Scientist: The target is an IS3/IS911 family transposase protein from Treponema, possibly just one domain of it.

Target sequence: MGRKRKDFSDKFKLEVAKEALKKRAKEAEVAAKYSIAPSTLSEWMEQFLEGKLETDEQKALREENERLRAKQDEMLASLGKKQLEVDLLKKKLHLD

Starting nanobody, numbered sequentially along the chain: EVQLVESGGGLVQAGGSLRLSCVASGIISDDHFLAWYRQPPGNERDWVATIVGDLTFYADSVKGRFTVSRDNAKNTLYLQMNSLEPEDTATYYCWDYDLDIWGQGTLVTVSS

Backbone model:
């Protein structure tokens, strides 16, 4: 019941910003709907457009995906190097 | 899985025009937020323009010069860049906010 200050999750901010951008002519109605100051909603919309509004989970997944891709590339390069070493050894030992 | 591929970058003289394309490998819903970003050499990535449905949004630095559009039949996002300036030199990326996927970028160099 009692309410002092709203703490808004990043997921909530993201969804409200997306709604407001899709309903640009009705931005004030969106602010009223969620009991958010118009200036606060405008800030969230700008942050969303600038790519500065994402959840920690989204950021972590994106970074993990990039790390996995880099590791895959490193592993493929290492495999290629080992194959070259095997080919050179075969020639040295006359096994081909 | 959907992938984005940018193209159309190159070397252009100041005052010139260039059109960038971003082709999606699959269907992108019309209610997705699709955007162009750019990263100038040695600098942070900057937002350029966003489109969702028929609505477009632009950074102040490009308003009046750049136009974002899409062709749903071709699964393609466009950026028409006019009156190019040397500070527009950057690698340009497309991004689907809803799928959180980025293209690999296309380099635009604007010479004076």
């Amino acid at each position: 019941m009692g309410r002092k200050r709203k703490d808004f999750s990043d997921k909530f901010k993201l969804e409200v910003a997306k709604e407001a951008l899709k309903k640009r002519a009705k931005e004030a109605e969106v602010a009223a709907k969620y009991s958010i100051a118009p200036s606060t909603l405008s800030e969230w919309m700008e942050q969303f457009l600038e790519g500065k509004l994402e959840t920690d989970e989204q950021k972590a997944l994106r970074e993990e995906n990039e790390r996995l891709r880099a590791k895959q590339d490193e592993m493929l390069a290492s495999l290629g190097k080992k194959q070259l070493e095997v080919d050179l050894l075969k020639k040295k030992l006359h096994l081909d | 899985e959907v992938q984005l591929v940018e193209s159309g970058g190159g070397l252009v003289q100041a005052g010139g025009s260039l059109r960038l394309s971003c082709v999606a490998s699959g269907i992108i819903s019309d209610d997705h937020f699709l955007a162009w970003y750019r990263q100038p050499p040695g600098n942070e990535r900057d937002w350029v323009a966003t489109i969702v449905g028929d609505l477009t949004f632009y950074a102040d630095s490009v308003k009046g010069r750049f136009t974002v559009s899409r062709d749903n039949a071709k699964n393609t996002l466009y950026l028409q860049m006019n009156s190019l300036e040397p500070e527009d030199t950057a690698t340009y990326y497309c991004w689907d906010y809803d799928l959180d996927i980025w293209g690999q970028g296309t380099l635009v160099t604007v010479s004076s």

Colleague: None of these binders has been made or assayed, so every structure and binding effect here is a prediction.

Scientist: The first mutant has tryptophan in place of Val52, a CDR2 residue that rests against the target's Lys22. What happens?

Colleague: Predicted affinity decreases, so the starting design remains the incumbent. No reliable bound structure emerges, and I can only infer that the indole is too bulky for the space beside Lys22.

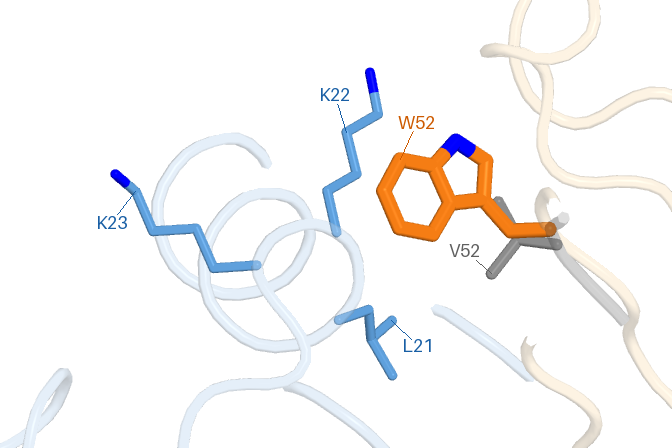
Tryptophan in place of Val52, near target Leu21, Lys22 and Lys23, with the old side chain gray, the new one orange and target residues blue. Dashes in these pictures mark polar contacts in a single prediction; only those that persist from model to model count as bonds in the text.

Scientist: Phe33, in CDR1, lies against the target's Lys18, Leu21, Lys22 and Phe48. What about leucine there?

Colleague: That is predicted to be very harmful, and the binder no longer settles into a dependable position. Leucine is still hydrophobic, but it probably cannot match the broad ring in covering Leu21, Phe48 and the lysines' hydrocarbon stems.

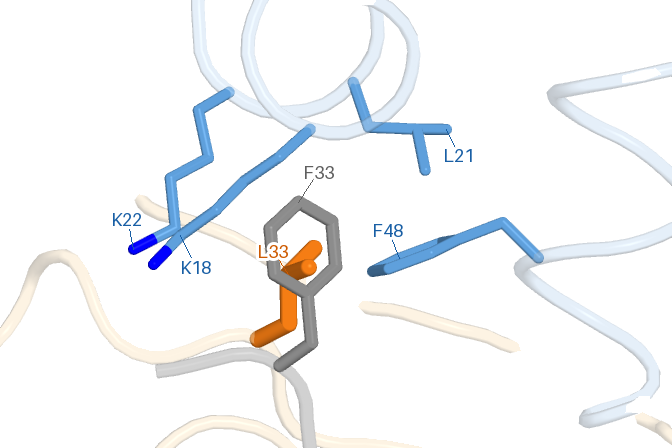
Leucine in place of Phe33, with target Lys18, Leu21, Lys22 and Phe48.

Scientist: And glutamine in place of that same Phe33?

Colleague: The calculation strongly disfavors it, again without a trustworthy complex. Besides losing the ring, it would put a polar amide on a greasy patch, likely shedding water with little in return.

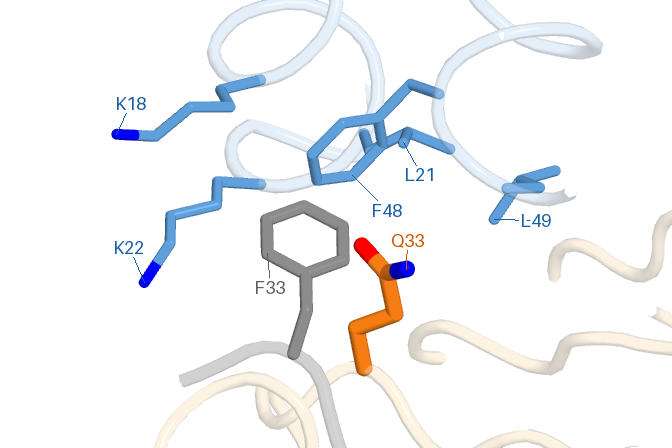
Glutamine in place of Phe33, with target Lys18, Leu21, Lys22, Phe48 and Leu49.

Scientist: Asp98, in CDR3, forms a salt bridge with the target's Lys18. How does glycine do in its place?

Colleague: Predicted affinity decreases sharply, and the binding arrangement becomes uncertain. Glycine has no charge to offer Lys18 and may also loosen the loop. Either could explain the loss.

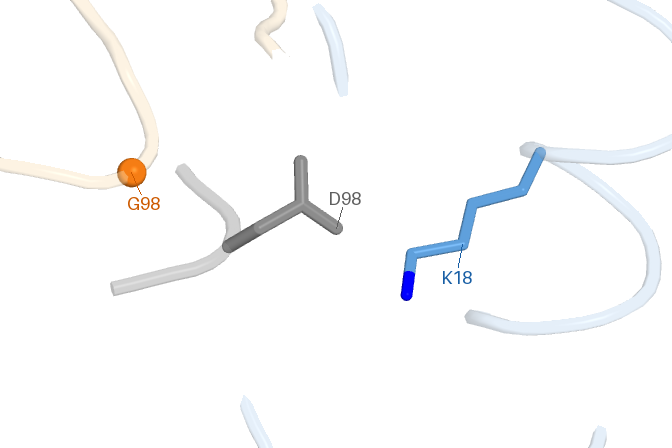
Glycine in place of Asp98, with target Lys18.

Scientist: What about tyrosine in place of Phe57, the CDR2 residue touching the target's Leu21, Arg24 and Leu49?

Colleague: It is computed to be favorable and becomes the incumbent. The ring keeps all three neighbors and adds a hydrogen bond to the backbone of Leu21, the likely source of the gain. Elsewhere, the binder's Tyr97 picks up target Lys18 and Gln58, while its Tyr37 and Trp95 lose contacts around target Glu50 and Gly51.

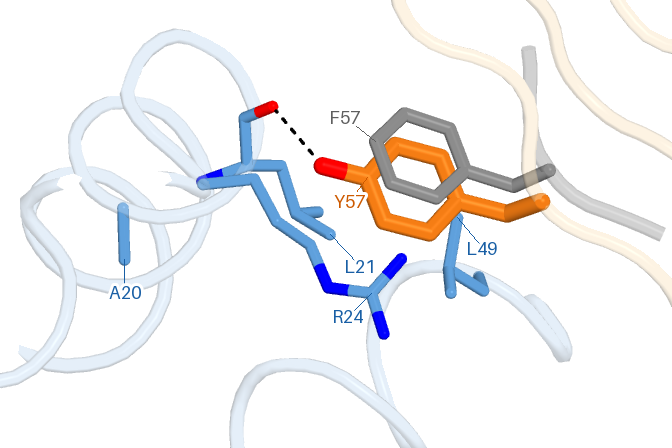
Tyrosine in place of Phe57, with target Ala20, Leu21, Arg24 and Leu49.

Scientist: On that background, take glutamine in place of Leu55 together with tyrosine in place of Asp100. Leu55, in CDR2, touches target Lys22 and Arg24, while Asp100, in CDR3, has no lasting partner.

Colleague: The pair is predicted to be beneficial, and both mutations join the incumbent. Gln55 keeps only Lys22. Tyr100 hydrogen-bonds to target Glu54 and lies along Glu54, Gln58 and Arg62, and the binder's Tyr37 recovers its lost contacts. In the starting design Asp100 sits near Glu54, so removing a like charge may help, but the two mutations' contributions cannot be separated.

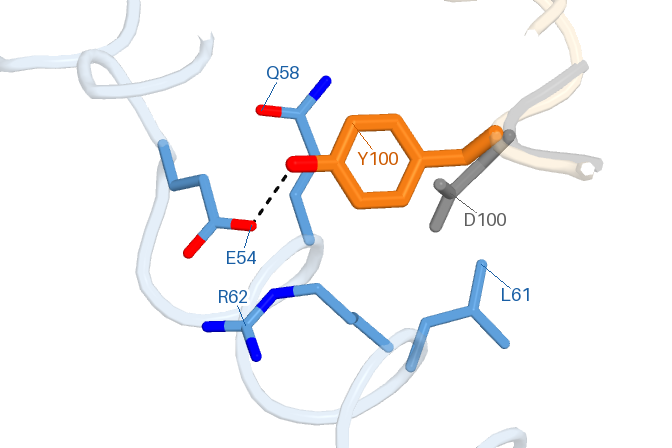
Tyrosine in place of Asp100, with target Glu54, Gln58, Leu61 and Arg62, and the old binder laid onto the new pose.

Scientist: Now valine in place of Phe33, with alanine in place of the binder's Asp54. The ring covers its four target residues, and Asp54, in CDR2, makes no consistent contact.

Colleague: Together they are computed to be unfavorable. Val33 reaches Lys18 and Phe48 but gives up Leu21 and Lys22, and Ala54 finds no partner. Losing the ring is the likelier cause, given the other mutations at 33, though the alanine may contribute.

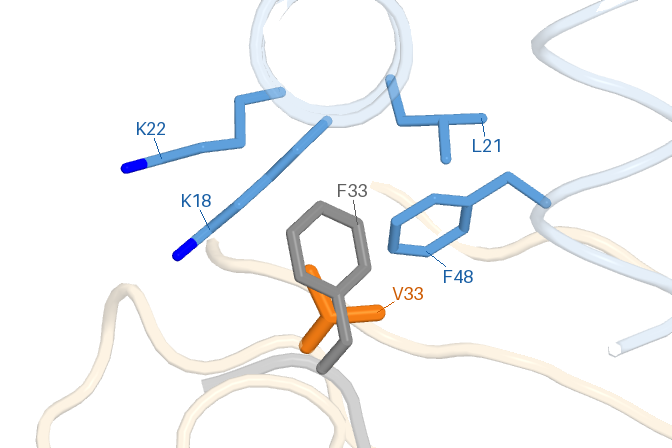
Valine in place of Phe33, with target Lys18, Leu21, Lys22 and Phe48.

Scientist: Asp31, in CDR1, only grazes the target's Lys22 in the incumbent. What does tyrosine do there?

Colleague: It is predicted to be neutral, so the incumbent stays. Tyrosine skims Lys22 just as lightly, which suggests this position lies at the rim of the interface.

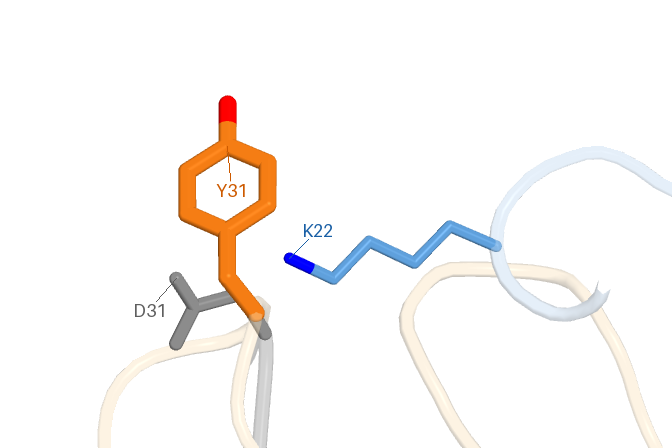
Tyrosine in place of Asp31, with target Lys22.

Scientist: And tryptophan in place of Asp31?

Colleague: Predicted affinity hardly moves. The indole does settle against Lys22, but the binder's Tyr100 and Trp102 each lose a contact, perhaps cancelling any gain.

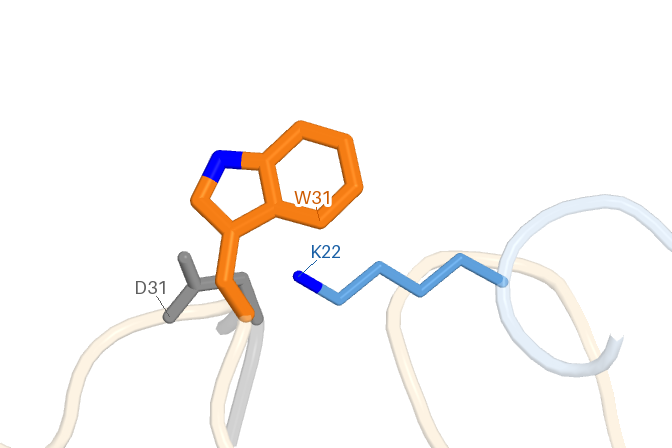
Tryptophan in place of Asp31, with target Lys22.

Scientist: Consider asparagine in place of both His32 and Gln55. His32, in CDR1, has no regular target contact, and Gln55 leans on target Lys22.

Colleague: The calculation neither favors nor disfavors the pair, so it is not kept. Asn32 stays unengaged, while Asn55 hydrogen-bonds to the backbone of target Leu21 and Lys22 and touches Arg24. Those bonds may simply replace ones to water.

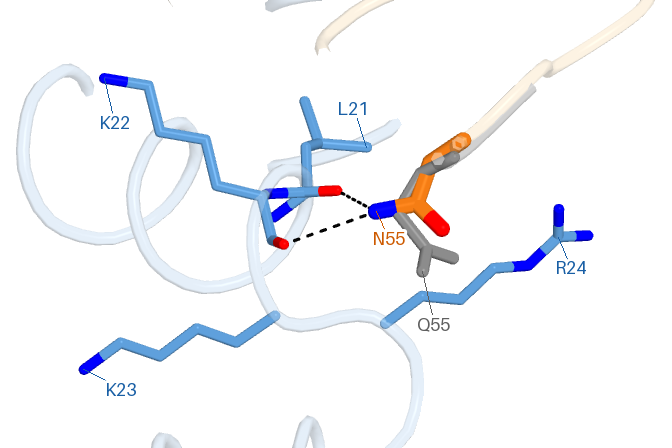
Asparagine in place of Gln55, with target Leu21, Lys22, Lys23 and Arg24.

Scientist: Tyr57 hydrogen-bonds to the backbone of target Leu21 and sits against Leu21 and Leu49. What if glycine replaces it?

Colleague: That is predicted to be severely deleterious, and no convincing complex results. Glycine removes both the hydrogen bond and the ring, presumably leaving the two leucines uncovered.

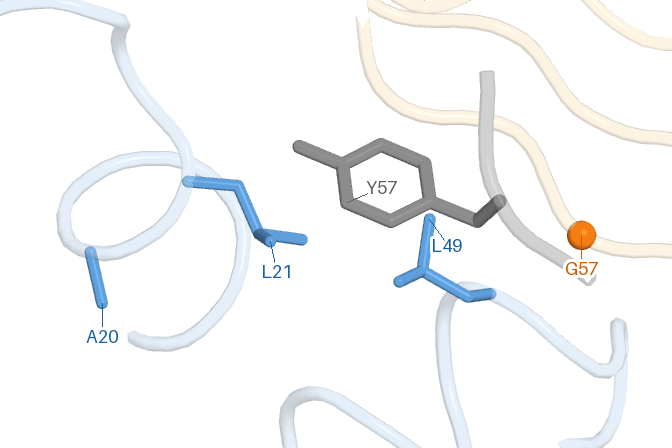
Glycine in place of Tyr57, with target Ala20, Leu21 and Leu49.

Scientist: What about leucine in place of Tyr57, plus glutamate in place of Gln55, the residue beside target Lys22?

Colleague: Predicted affinity decreases. Leu57 touches target Leu21 and Arg24 but loses Leu49 and the backbone hydrogen bond. Glu55 moves from Lys22 to Arg24 without forming a salt bridge. I suspect the change at 57, although this mutant cannot separate the two.

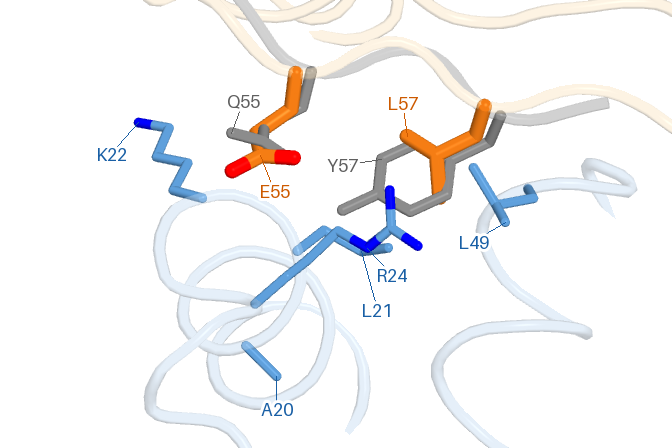
Leucine in place of Tyr57 and glutamate in place of Gln55, with target Ala20, Leu21, Lys22, Arg24 and Leu49.

Scientist: Tyr100 has its hydrogen bond to target Glu54 and also contacts Gln58 and Arg62. How does threonine fare in its place?

Colleague: It is predicted to be harmless, though no improvement. Threonine keeps Gln58 and Arg62 and lets go of Glu54, while the binder's Trp95 gains Arg62. The bond to Glu54 therefore looks dispensable in this background.

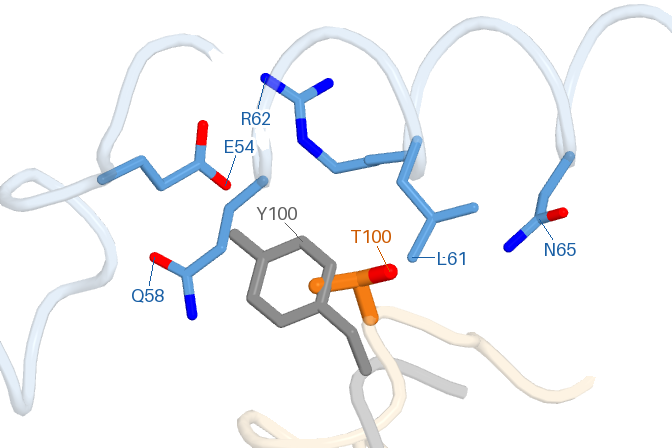
Threonine in place of Tyr100, with target Glu54, Gln58, Leu61, Arg62 and Asn65.

Scientist: Tyr97, in CDR3, rests on target Phe48 and hydrogen-bonds to the backbone of Phe48 and Leu49. What about glutamate there?

Colleague: Computed binding is essentially unchanged. Glu97 still touches Phe48 and trades the backbone bonds for one to target Gln58. Apparently this position needs neither the ring nor those particular bonds.

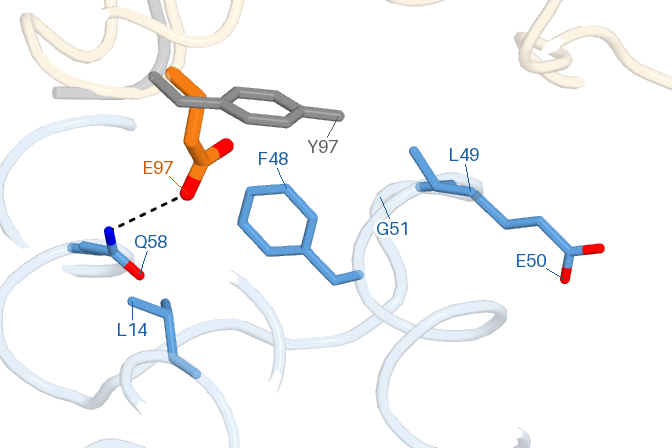
Glutamate in place of Tyr97, with target Phe48, Leu49, Glu50, Gly51 and Gln58.

Scientist: And tryptophan in place of Tyr57, with its hydrogen bond and two neighboring target leucines?

Colleague: That is predicted to be neutral, and tyrosine stays. Tryptophan also bonds to the Leu21 backbone, covers both leucines and reaches target Arg24 and Met45. An aromatic ring with a hydrogen-bond donor seems to be what counts, and extra area adds little.

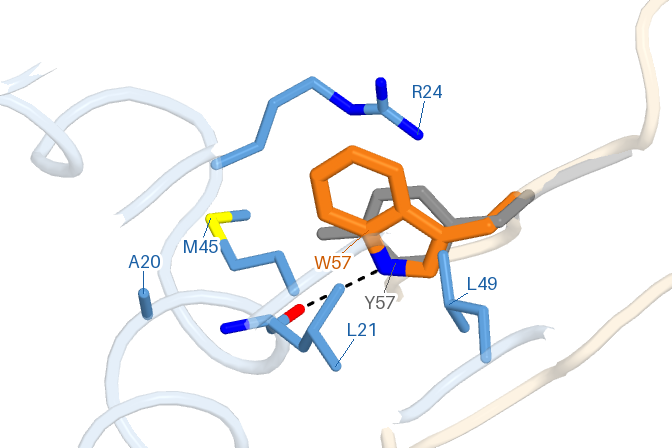
Tryptophan in place of Tyr57, with target Ala20, Leu21, Arg24, Met45 and Leu49.

Scientist: What does tyrosine do in place of Gln55, against target Lys22?

Colleague: It makes no real difference to predicted affinity. The ring lies on the same lysine and finds nothing more, consistent with a tolerant position at the edge.

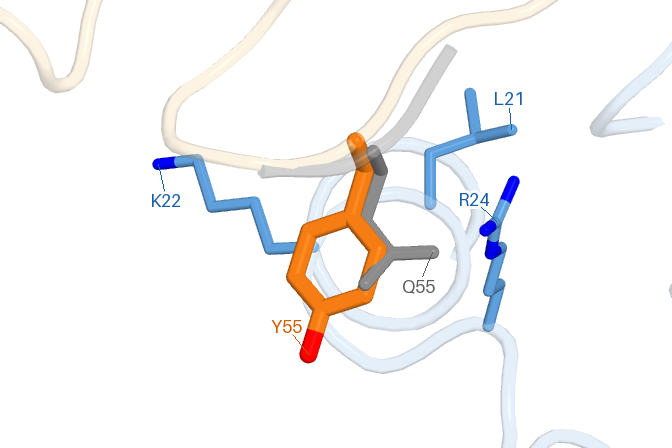
Tyrosine in place of Gln55, with target Leu21, Lys22 and Arg24.

Scientist: Take leucine in place of Tyr100, the residue spanning target Glu54, Gln58 and Arg62.

Colleague: The calculation rates it level with the incumbent, which stays. Leu100 contacts target Gln58 and Leu61, and its backbone hydrogen-bonds to Asn65. The binder's Trp95 again picks up Arg62, so the new contacts plausibly make up for the old.

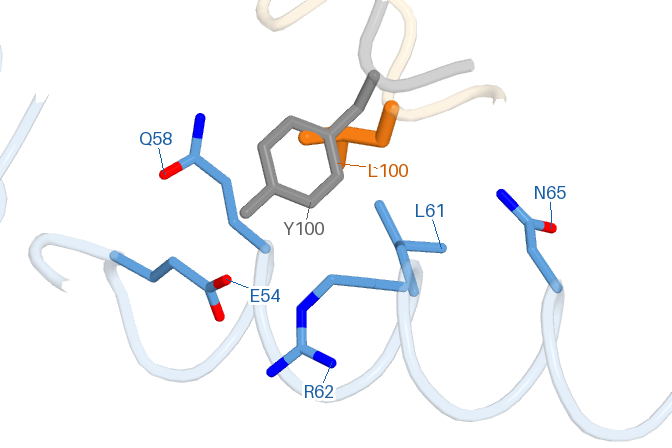
Leucine in place of Tyr100, with target Glu54, Gln58, Leu61, Arg62 and Asn65.

Scientist: How about methionine in place of Tyr97, which touches target Phe48 and bonds to the backbone there and at Leu49?

Colleague: It is predicted to be helpful and becomes the new incumbent. Met97 only brushes Phe48 and Gln58, so its own contacts do not explain the gain. The binder's framework Trp47 acquires a hydrogen bond to the Leu49 backbone, and perhaps the flexible methionine lets the framework seat better.

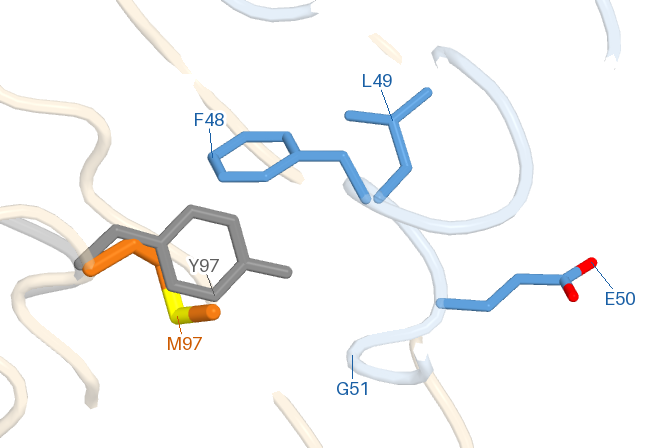
Methionine in place of Tyr97, with target Phe48, Leu49, Glu50 and Gly51.

Scientist: With Met97 present, what about glutamine in place of Tyr100, which still engages target Glu54, Gln58 and Arg62?

Colleague: It is disfavored by the calculation. Gln100 touches Leu61 and Arg62 and makes a backbone hydrogen bond to Asn65, but leaves Glu54 and Gln58. The binder also loses Trp47's new bond and Tyr37's packing against target Gly51. Since threonine and leucine are tolerated without Glu54, that framework shift may matter more, though those mutants lack Met97.

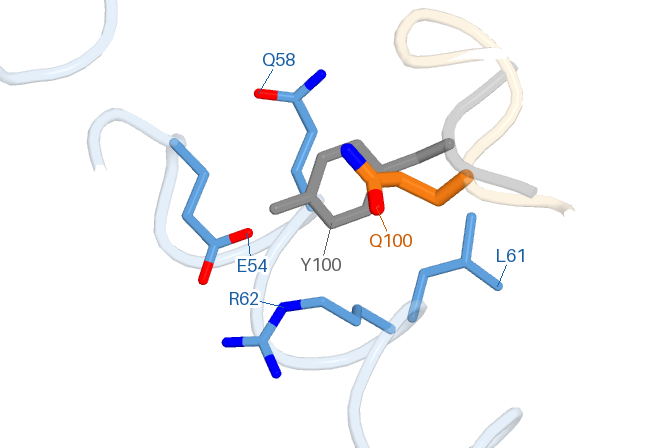
Glutamine in place of Tyr100, with target Glu54, Gln58, Leu61 and Arg62.

Scientist: Which design comes out best overall?

Colleague: The one with glutamine in place of Leu55, tyrosine in place of Phe57, methionine in place of Tyr97 and tyrosine in place of Asp100. Its predicted affinity is far above that of the start, and its interface is modelled with confidence.

Final sequence: EVQLVESGGGLVQAGGSLRLSCVASGIISDDHFLAWYRQPPGNERDWVATIVGDQTYYADSVKGRFTVSRDNAKNTLYLQMNSLEPEDTATYYCWDMDLYIWGQGTLVTVSS

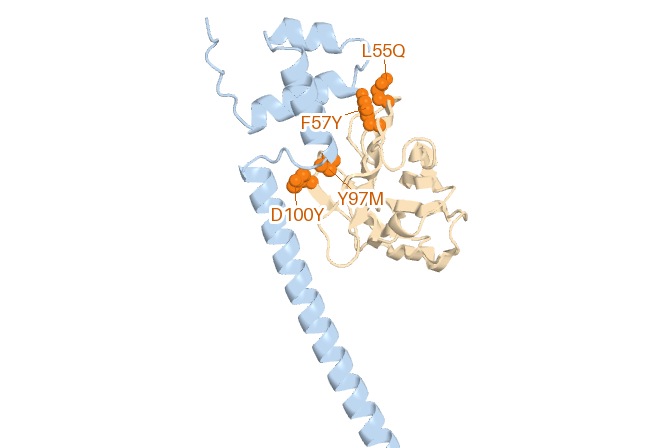
The whole final complex, with the target pale blue, the binder pale orange and the side chains that differ from the start as orange spheres.

Scientist: So what does this target want from a binder?

Colleague: The predictions favor aromatic cover for the target patch formed by Lys18, Leu21, Lys22, Phe48 and Leu49. That means phenylalanine at binder position 33 and a ring that can donate a hydrogen bond, tyrosine or tryptophan, at 57. They also favor Asp98 opposite Lys18 and a compact valine at 52.

At 97 methionine is preferred. At 100 tyrosine is retained, with threonine and leucine tolerated alongside Tyr97. Positions 31 and 55 look permissive, although Asp31 pairs with target Lys22 in the final model. The framework contributes too: Tyr37 and Trp47 hold the target around Leu49 to Gly51, and Trp102 lies along the helix from Arg62 to Arg69, though none of the three is varied here.

The predictions argue against giving up the rings at 33 or 57, tryptophan at 52, glycine at 98, and glutamine at 100 alongside Met97.